# Substitutions in a minibinder against shikimate kinase

Target, shikimate kinase from Bacillaceae: MEKNIVLIGFMGVGKSTIGRTLAEKLAKSYVDLDEEIEKDFDLPVTQIFQTFGERIFRDHERKLIQKVVQKGGQVVSLGGGAFVQEDIRDLCLATGLVVYLHMPWESWTERLDLIMESRPVLHNKSLEDIKELFEERQQLYKHHHMVIDVANQDVDTIVNNILGELNKHA

Starting binder: SEAEEWALAHKLLDHMLARLRKMGASEEELERRGQEQLEKFKEAKGVAEGILNVIDMFLDWKAALEAQ

In silico complex, binder last:
């Protein structure tokens, strides 16, 4: 079974756009895990959390990731909280190629207005709270197979960098 | 409350059965699937299991309908 390419990174770094473009260039299917969960529940992620709670969301997320791993051969973007779960993290590292899409804090904050529009979870947090979350996630993302800097680059350049790194490991 | 949580599970079941109806599931099969889920609610260790069982039922049946 061909390994999945698993994209990780903080919210707002462009996982979905980069993932779709990468999958197209590799002639592979693209899976956004949050979008698949939304299709399953027929609800946006925020409404799934509000209606059913985080535990139900995370339990379903875990089941879906198992199916994605069994299928293989896709480009997969993980939702923001999936990699926090140790069993999911270990599974992705053992079965797939984990690509960390890295953006420095300063570059990330330049995008903050756009990110806030699509990420209600940030609305009641101070900038200091958001930075703490960012730094916590950066420690978590040290668990990867490769890292690609995405700051101040267009999607095509980022994807070509990923393709270059993939060829080094072929 | 627990009663409100189980009401939510029942609403989810009705919603998923309606989705299957739109995809062409027969009324007989919808009734069978619905009754199976109601029995699974009785056996579930908590409402979370009941809710996830409903999602699993929907996905299994959706896959069967798409394979036809």
């Amino acid at each position: 079974m061909e390994k999945n390419i698993v994209l990780i990174g903080f919210m707002g770094v462009g996982k979905s756009t980069i993932g779709r473009t990468l999958a197209e260039k590799l002639a592979k299917s693209y899976v956004d895990l949050d979008e698949e969960i939304e299709k399953d529940f027929d609800l946006p992620v925020t409404q799934i959390f509000q209606t059913f709670g985080e535990r139900i969301f995370r339990d379903h997320e875990r089941k879906l990731i198992q199916k994605v791993v069994q299928k293989g051969g896709q480009v997969v973007s993980l939702g923001g909280g999936a990699f926090v779960q140790e069993d999911i993290r270990d599974l992705c590292l053992a079965t797939g190629l984990v690509v960390y899409l890295h953006m420095p804090w300063e570059s990330w904050t330049e995008r903050l207005d756009l990110i806030m529009e699509s990420r209600p979870v940030l609305h009641n947090k101070s900038l200091e709270d958001i930075k703490e979350l960012f730094e916590e996630r950066q420690q978590l993302y040290k668990h990867h197979h490769m890292v690609i800097d995405v700051a101040n680059q267009d999607v095509d350049t980022i994807v070509n960098n990923i393709l270059g790194e993939l060829n080094k490991h072929a | 409350s627990e009663a409100e949580e189980w009401a939510l599970a029942h609403k989810l079941l009705d919603h998923m059965l309606a989705r299957l109806r739109k995809m062409g599931a027969s009324e007989e099969e919808l009734e069978r699937r619905g009754q199976e889920q109601l029995e699974k609610f009785k056996e579930a260790k908590g409402v979370a299991e009941g809710i996830l069982n409903v999602i699993d039922m929907f996905l299994d049946w959706k896959a069967a309908l798409e394979a036809q």

All structures and binding effects described here are computed predictions rather than measurements.

## 1. Leu8His and Ile51Phe

The starting binder is the first reference, the design against which a variant is judged. What happens when it receives Leu8His in helix 1 and Ile51Phe in helix 3?

The pair is predicted to be deleterious and is not kept. Leu8 rests against target Thr51 and Phe52, whereas His8 leaves Thr51 and hydrogen-bonds to the Phe52 backbone. Phe51 stays on target Ile56 but trades Phe52 for Arg55. The binder shifts, and its His15 loses a hydrogen bond to target Asp42. The new contacts apparently do not repay those lost.

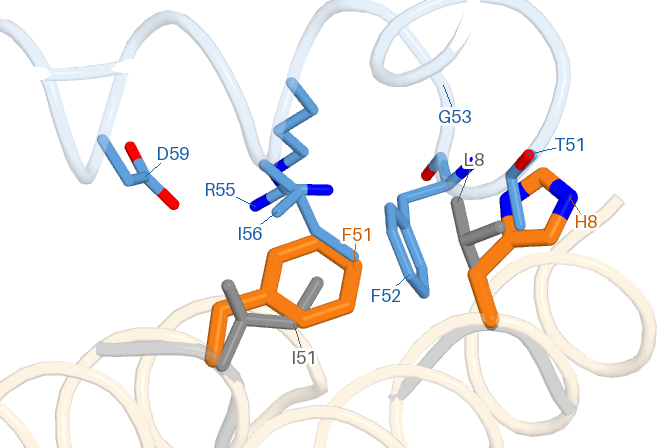
Leu8His and Ile51Phe near target Thr51, Phe52, Arg55 and Ile56, with the old binder overlaid on the new pose, old side chains gray, new ones orange and target residues blue. Throughout, dashed lines are the polar contacts of just the one model drawn; the discussion ignores those that don't recur across predictions.

## 2. Leu8Gly, Arg19Tyr and Ile55Thr

How does the binder fare with Leu8Gly and Arg19Tyr in helix 1, plus Ile55Thr in helix 3?

The modelled interface deteriorates, so the reference stands. Gly8 has no side chain to cover target Thr51 and Phe52. Tyr19 lacks arginine's hydrogen bonds to the backbone of target Lys39 and Asp40. Ile55 sits against target Asp40 and Phe41, while the smaller threonine only grazes Phe41 and His60. The pose shifts, and any of these losses could contribute.

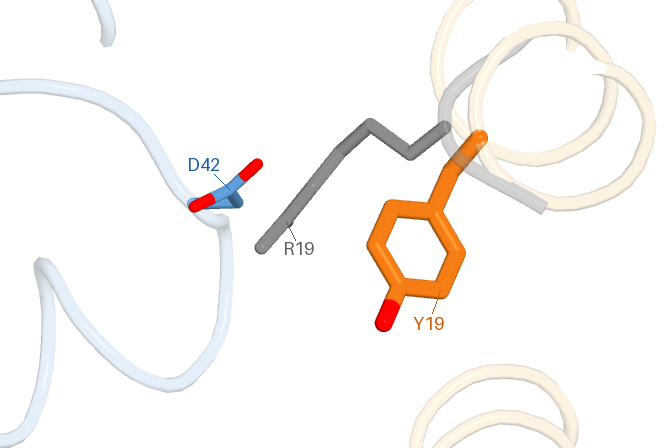
Arg19Tyr beside target Asp42, with the old binder overlaid on the new pose.

## 3. Leu12Tyr, Arg19Tyr and Asp56Glu

What if Arg19Tyr comes instead with Leu12Tyr in helix 1 and Asp56Glu in helix 3?

This variant is predicted to be strongly deleterious and is dropped. In the reference, Leu12 touches target Phe52, Arg19 holds the target backbone, and Asp56 forms a salt bridge with target Lys63. The binder now adopts a different pose, in which none of the replacements finds a stable partner.

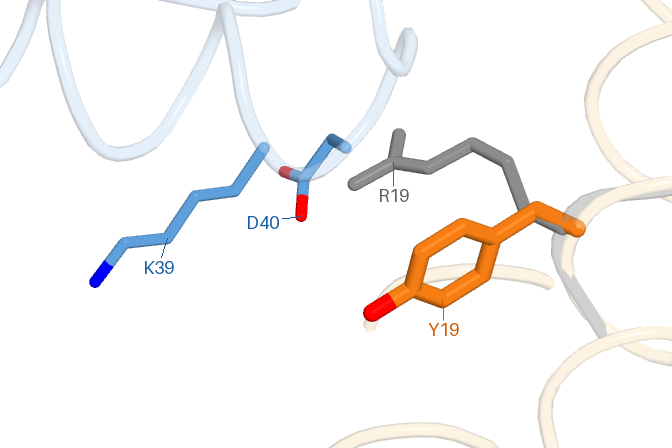
Arg19Tyr and target Lys39 and Asp40, with the old binder overlaid on the new pose.

## 4. Ala48Gln

What does Ala48Gln, in helix 3, do on its own?

It is predicted to be deleterious, and alanine stays. Glutamine preserves the contact with target Ile56 and adds both packing and a hydrogen bond with target Arg55. These contacts do not explain the decline, a reminder that an added hydrogen bond need not improve a design.

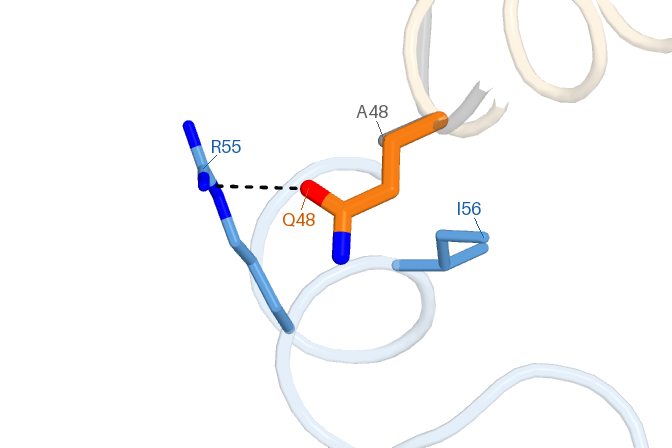
Ala48Gln beside target Arg55 and Ile56.

## 5. Leu8Glu, His15Leu and Ile55Phe

What follows from combining Leu8Glu and His15Leu in helix 1 with Ile55Phe in helix 3?

The modelled interface deteriorates sharply, and the variant is discarded. The binder cannot be placed reliably, so only the old contacts offer clues. Glu8 puts a charge where leucine met target Phe52, Leu15 cannot reproduce histidine's hydrogen bond to target Asp42, and Phe55 changes the shape presented to target Asp40 and Phe41. Their separate effects are unknown.

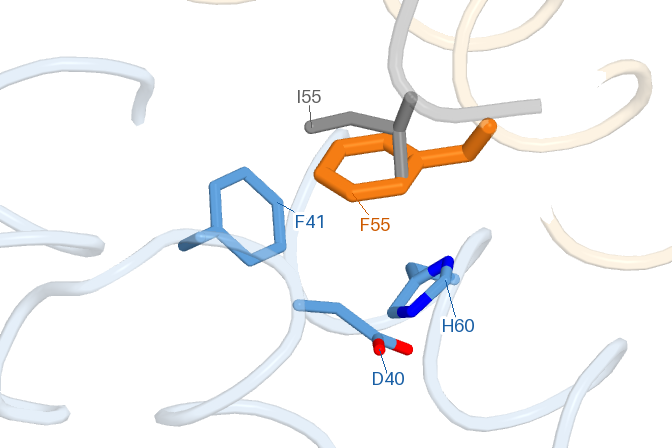
Ile55Phe with target Asp40, Phe41 and His60.

## 6. Ile55Trp and Asp56Val

How do the neighbouring helix 3 substitutions Ile55Trp and Asp56Val affect the design?

Together they are predicted to be beneficial, and this variant becomes the reference. Where isoleucine met target Asp40 and Phe41, the broad indole spans Phe41, Ile56, Asp59 and His60. Val56 gives up the salt bridge to target Lys63.

The binder also shifts. Its Lys11 and Leu12 gain contacts with target Phe52 and Phe41, respectively, and its Glu5 pairs with target Arg55, although its His15 no longer bonds to target Asp42. Wider packing plausibly outweighs the losses, but this comparison cannot separate the substitutions.

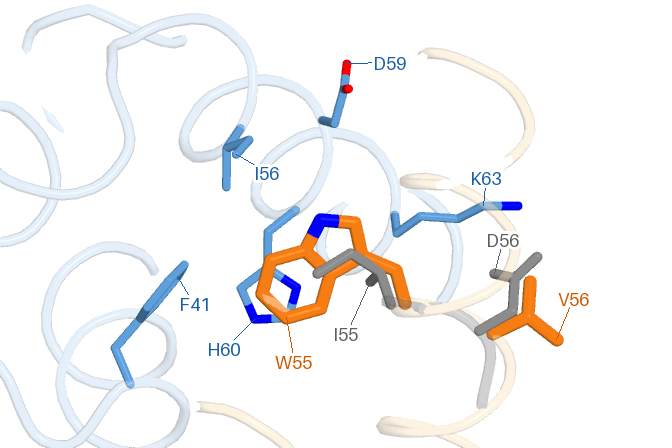
Ile55Trp and Asp56Val near target Phe41, Ile56, Asp59, His60 and Lys63, with the old binder overlaid on the new pose.

## 7. Leu52Arg and Val56Gln

With Trp55 in place, what comes of Leu52Arg and Val56Gln in helix 3?

The predicted effect is strongly deleterious, and neither is retained. Arg52, like leucine, only brushes target Lys63, while Gln56 gains a hydrogen bond to it. However, binder His15, Leu12's neighbour Met16, and Arg19 all lose their packing against target Phe41. That loss may matter, as may placing a positive arginine near a lysine.

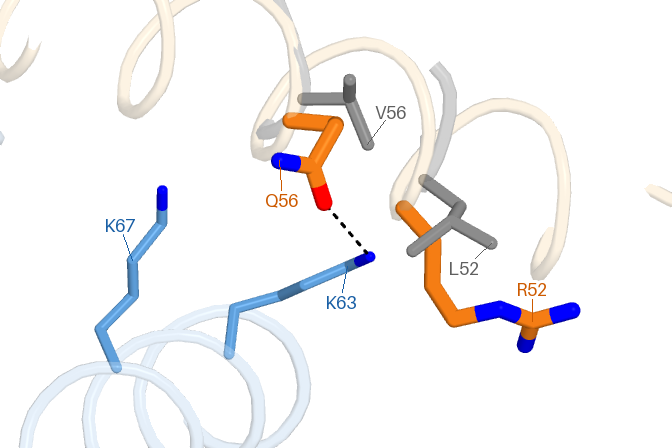
Leu52Arg and Val56Gln near target Lys63 and Lys67.

## 8. Leu52Met and Phe58Asp

What is the effect of Leu52Met together with Phe58Asp, also in helix 3?

The modelled interface deteriorates greatly, leaving the reference unchanged. Leu52 lightly touches target Lys63 and Phe58 lies against target Asp40, but neither replacement maintains a contact. Binder His15 also comes away from target Phe41, and binder Leu59 from target His60. One possible cause is that Asp58 removes an aromatic surface and brings negative charge toward an acidic residue.

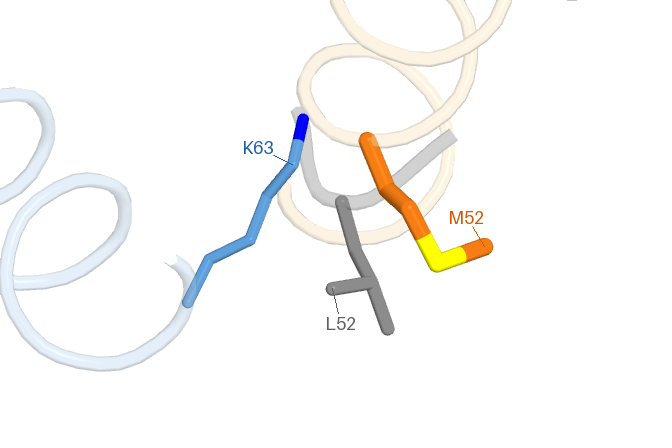
Leu52Met with target Lys63.

## 9. Leu8Met, Leu12Phe and His15Leu

Suppose helix 1 carries Leu8Met, Leu12Phe and His15Leu. How does the variant compare?

It is predicted to be deleterious and is set aside. The reference residues collectively cover target Phe41, Leu43, Phe52 and Ile56, with His15 hydrogen-bonded to the Phe41 backbone. The variant sits differently, with Met8 on target Ala94, Phe12 on Asp90, Leu91 and Ala94, and Leu15 just reaching Asp90. Hydrophobicity alone seems insufficient to specify the original site.

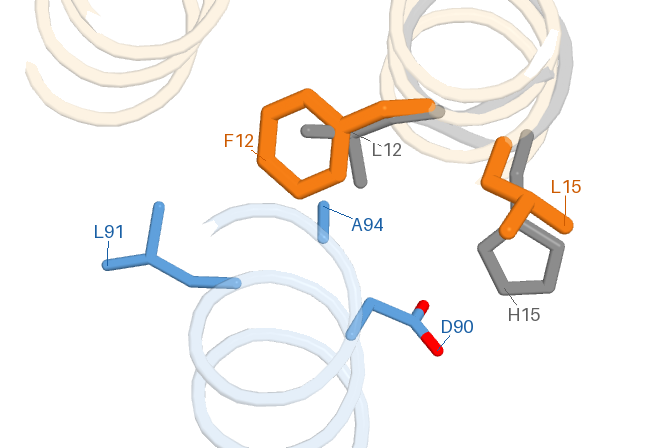
Leu12Phe and His15Leu near target Asp90, Leu91 and Ala94, with the old binder overlaid on the new pose.

## 10. Leu52Glu

What does the negative charge of Leu52Glu bring to helix 3?

The substitution is predicted to be neutral, so Leu52 remains. Glutamate turns a glancing contact with target Lys63 into packing and a salt bridge. The charges are complementary, but the cost of partly removing them from water may cancel the gain.

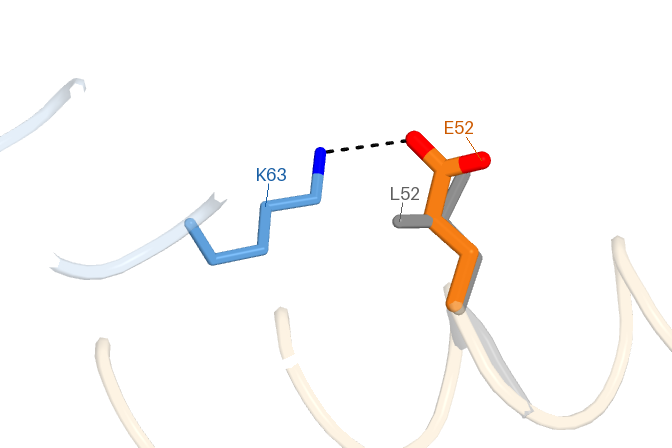
Leu52Glu beside target Lys63.

## 11. Arg19Ile and Lys62His

How does the binder respond to Arg19Ile in helix 1 and Lys62His in helix 3?

Its modelled interface deteriorates severely, and both are rejected. Ile19 still touches target Asp42 but cannot supply arginine's hydrogen bonds to the Lys39 and Asp40 backbone. Lys62 forms a salt bridge with target Asp40, which His62 scarcely reaches. This acidic region appears to suit long, positive hydrogen-bond donors, though the share of each is unresolved.

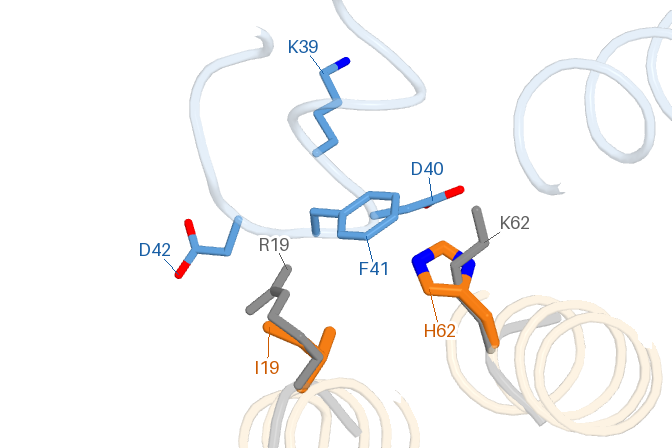
Arg19Ile and Lys62His around target Lys39, Asp40, Phe41 and Asp42.

## 12. Ala48Gln

What does Ala48Gln do in the reference that carries Trp55 and Val56?

Here it is predicted to be neutral, and it is not adopted. Ala48 now only skims target Arg55, and glutamine makes similarly faint contacts with target Arg55 and Asp59. The contrast with variant 4 suggests that position 48 accommodates glutamine more easily in the shifted pose.

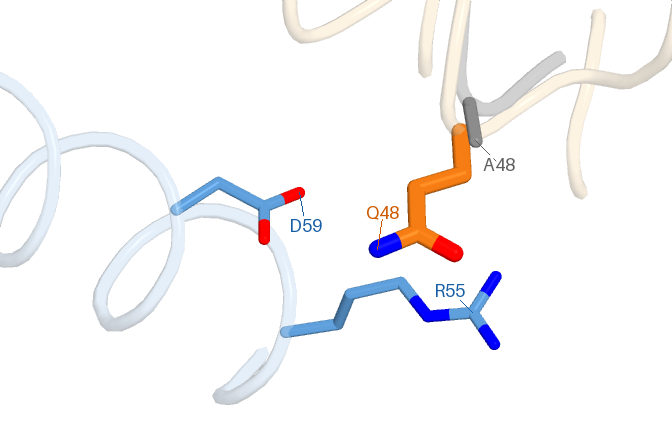
Ala48Gln near target Arg55 and Asp59.

## 13. Val56Asp

What happens when Val56Asp restores the starting residue beside Trp55?

The modelled interface improves, making this the new reference. Valine hardly reaches target Lys63, whereas aspartate recovers the salt bridge. Binder Trp55 also gains a hydrogen bond to the backbone of target Ile56. This single substitution supports a preference for aspartate here, probably through charge pairing. It also implies that tryptophan drove the gain in variant 6.

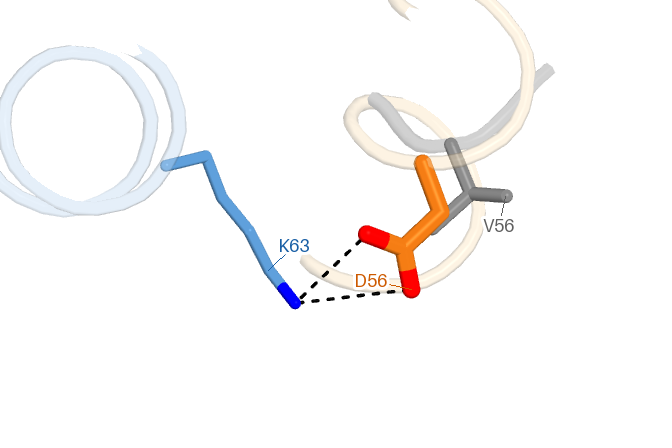
Val56Asp beside target Lys63.

## 14. Val47Tyr, Ala48Tyr and Phe58His

How do Val47Tyr, Ala48Tyr and Phe58His, all in helix 3, change the prediction?

They are predicted to be strongly deleterious, and the reference holds. Both tyrosines replace marginal contacts: Tyr47 hydrogen-bonds to target Arg55, and Tyr48 lies against target Asp59. His58, however, keeps target Asp40 while losing His60. Binder Trp55 loses its hydrogen bond to the target backbone, and binder Asp60 its salt bridge to target Lys67. Bulk at one end of the helix may disturb contacts farther along, or Phe58 itself may be needed.

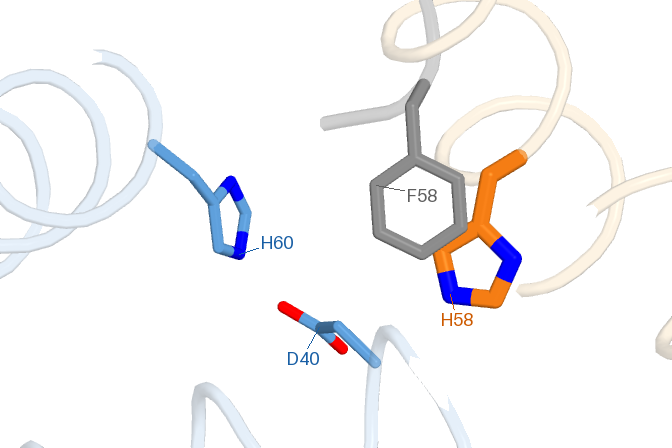
Phe58His with target Asp40 and His60.

## 15. Asp56Asn, Phe58Gln and Leu59Phe

What results from Asp56Asn, Phe58Gln and Leu59Phe in helix 3?

The modelled interface deteriorates drastically, and none is carried forward. No dependable pose emerges, so the explanation is tentative. Asn56 removes the charge that pairs with target Lys63, and Gln58 removes the ring lying against target Asp40 and His60. Phe59 may fit poorly where leucine nestles among target His60, Lys63, Leu64 and Lys67.

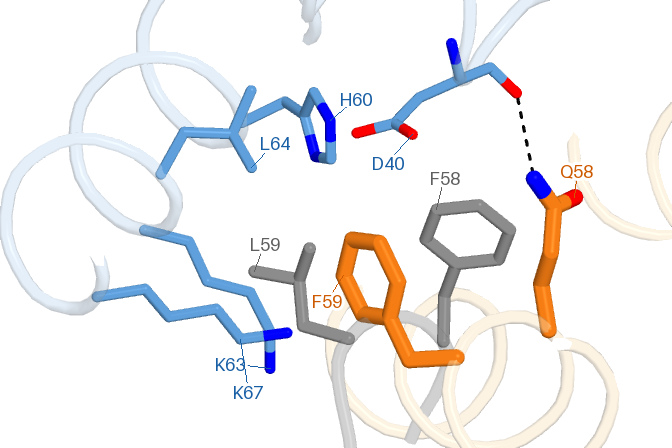
Leu59Phe and Phe58Gln with target Asp40, His60, Lys63, Leu64 and Lys67.

## 16. Leu12Val, Met16Phe and Asp56Gly

Where do Leu12Val and Met16Phe in helix 1, with Asp56Gly in helix 3, leave the design?

The combination is predicted to be deleterious and is not kept. The shorter Val12 retains target Phe52 and Ile56 but loses Phe41, while Phe16 keeps methionine's contact with target Phe41 and adds Asp40. Gly56 forfeits the salt bridge to target Lys63, and binder Leu52 and Trp55 lose interactions too. Glycine's poor helix propensity could add to the cost.

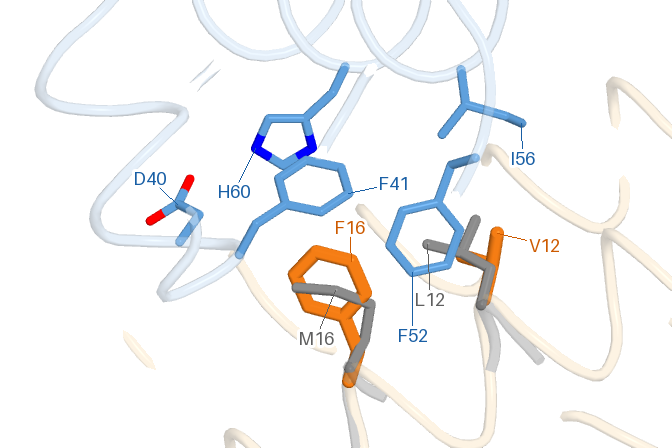
Leu12Val and Met16Phe near target Asp40, Phe41, Phe52 and Ile56.

## 17. Met16Leu, Ala48Ser and Trp55Ile

What is the outcome of Met16Leu in helix 1 with Ala48Ser and Trp55Ile in helix 3?

The set is predicted to be beneficial, and the variant becomes the reference. Ser48 offers a small hydroxyl group that hydrogen-bonds to target Arg55, while Leu16 touches target Phe41 more lightly than methionine does. Ile55 gives up tryptophan's contacts with target Phe41 and Ile56 and lies against Asp59, His60 and Lys63. Binder Asp56 and Lys62 gain packing against target Lys63 and Asp40, respectively. Helix 3 may seat better with less bulk, but no substitution can be credited alone.

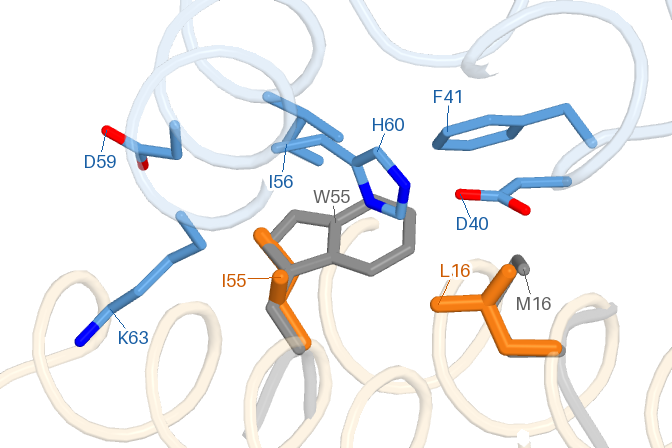
Trp55Ile and Met16Leu among target Asp40, Phe41, Ile56, Asp59, His60 and Lys63.

## 18. Leu16Phe and Glu27Asp

How does this reference take Leu16Phe in helix 1 and Glu27Asp in helix 2?

The modelled interface fares about the same, so the reference is retained. Phe16 settles against target Phe41 and His60, but binder Arg19 loses packing against target Asp40 and Phe41, perhaps an even trade. Neither acidic residue at binder position 27 makes lasting contact with the target.

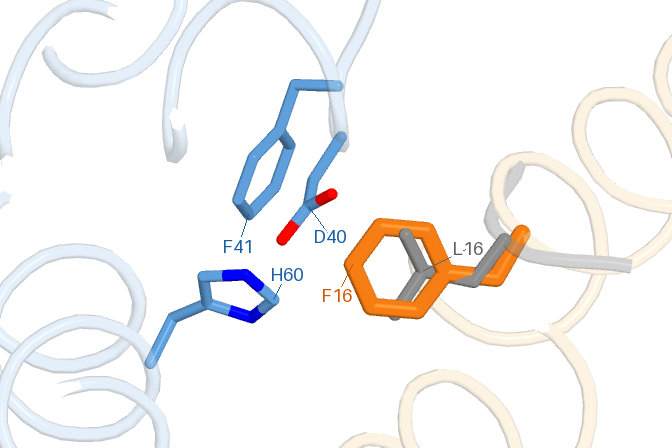
Leu16Phe near target Asp40, Phe41 and His60.

## 19. His15Gln and Arg19Leu

What do His15Gln and Arg19Leu, a turn apart in helix 1, do together?

They are predicted to be strongly deleterious and are rejected. In the reference, His15 hydrogen-bonds to the backbone of target Phe41 and rests against Leu43 and Phe52, while Arg19 bonds to the backbone of target Lys39 and Asp40. The variant has no trustworthy placement. Leucine's side chain cannot donate hydrogen bonds and glutamine lacks histidine's ring, so the pair probably removes an anchor.

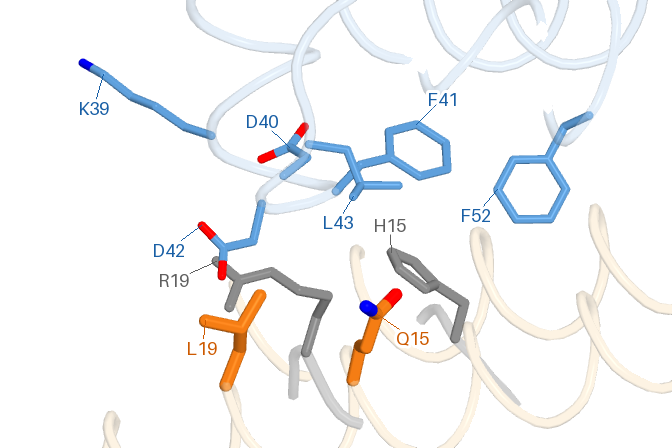
Arg19Leu and His15Gln with target Lys39, Asp40, Phe41, Asp42, Leu43 and Phe52.

## What the predictions favor

The best design overall is variant 17: SEAEEWALAHKLLDHLLARLRKMGASEEELERRGQEQLEKFKEAKGVSEGILNVIDMFLDWKAALEAQ

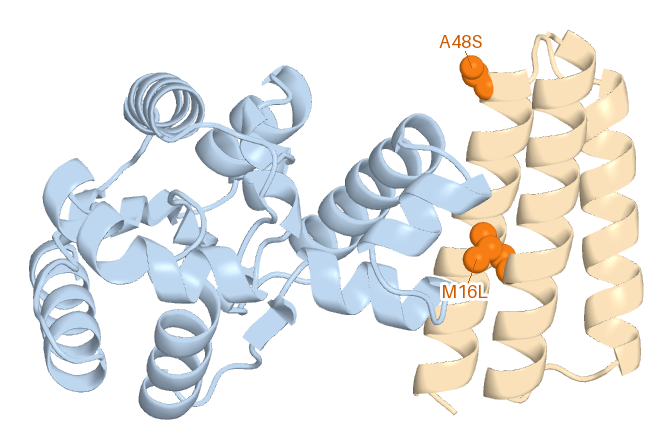
The final complex, with the target pale blue, the binder pale orange and side chains that differ from the start as orange spheres.

This design has a confidently modelled interface and is predicted to be far better than the start, although only Met16Leu and Ala48Ser distinguish them.

On binder helix 1, the predictions favor leucine at 12 against target Phe41, Phe52 and Ile56, with Lys11 also lying on Phe52. Histidine at 15 and arginine at 19 combine packing with hydrogen bonds to the target backbone from Lys39 to Phe41. Position 16 appears to accept several hydrophobic side chains.

On helix 3, they favor aspartate at 56 opposite target Lys63, a preference tested in isolation. Binder Asp60 and Lys62 extend the charge pairing to target Lys67 and Asp40, respectively. Binder Ile51, Leu52, Ile55, Phe58 and Leu59 provide hydrophobic packing, although 52 tolerates glutamate and 55 suits isoleucine or tryptophan depending on context. A small residue serves at 48, where serine reaches target Arg55.

The predictions argue against bulky residues at 48, positive charge at 52, polar replacements for Phe58, and giving up Leu8, Leu12, His15, Arg19 or Lys62. Most of these cautions rest on combined substitutions, so they are less certain for any one position. Across the variants, preserving the contacts around target Asp40, Phe41, Phe52 and Lys63 appears more valuable than adding an isolated bond.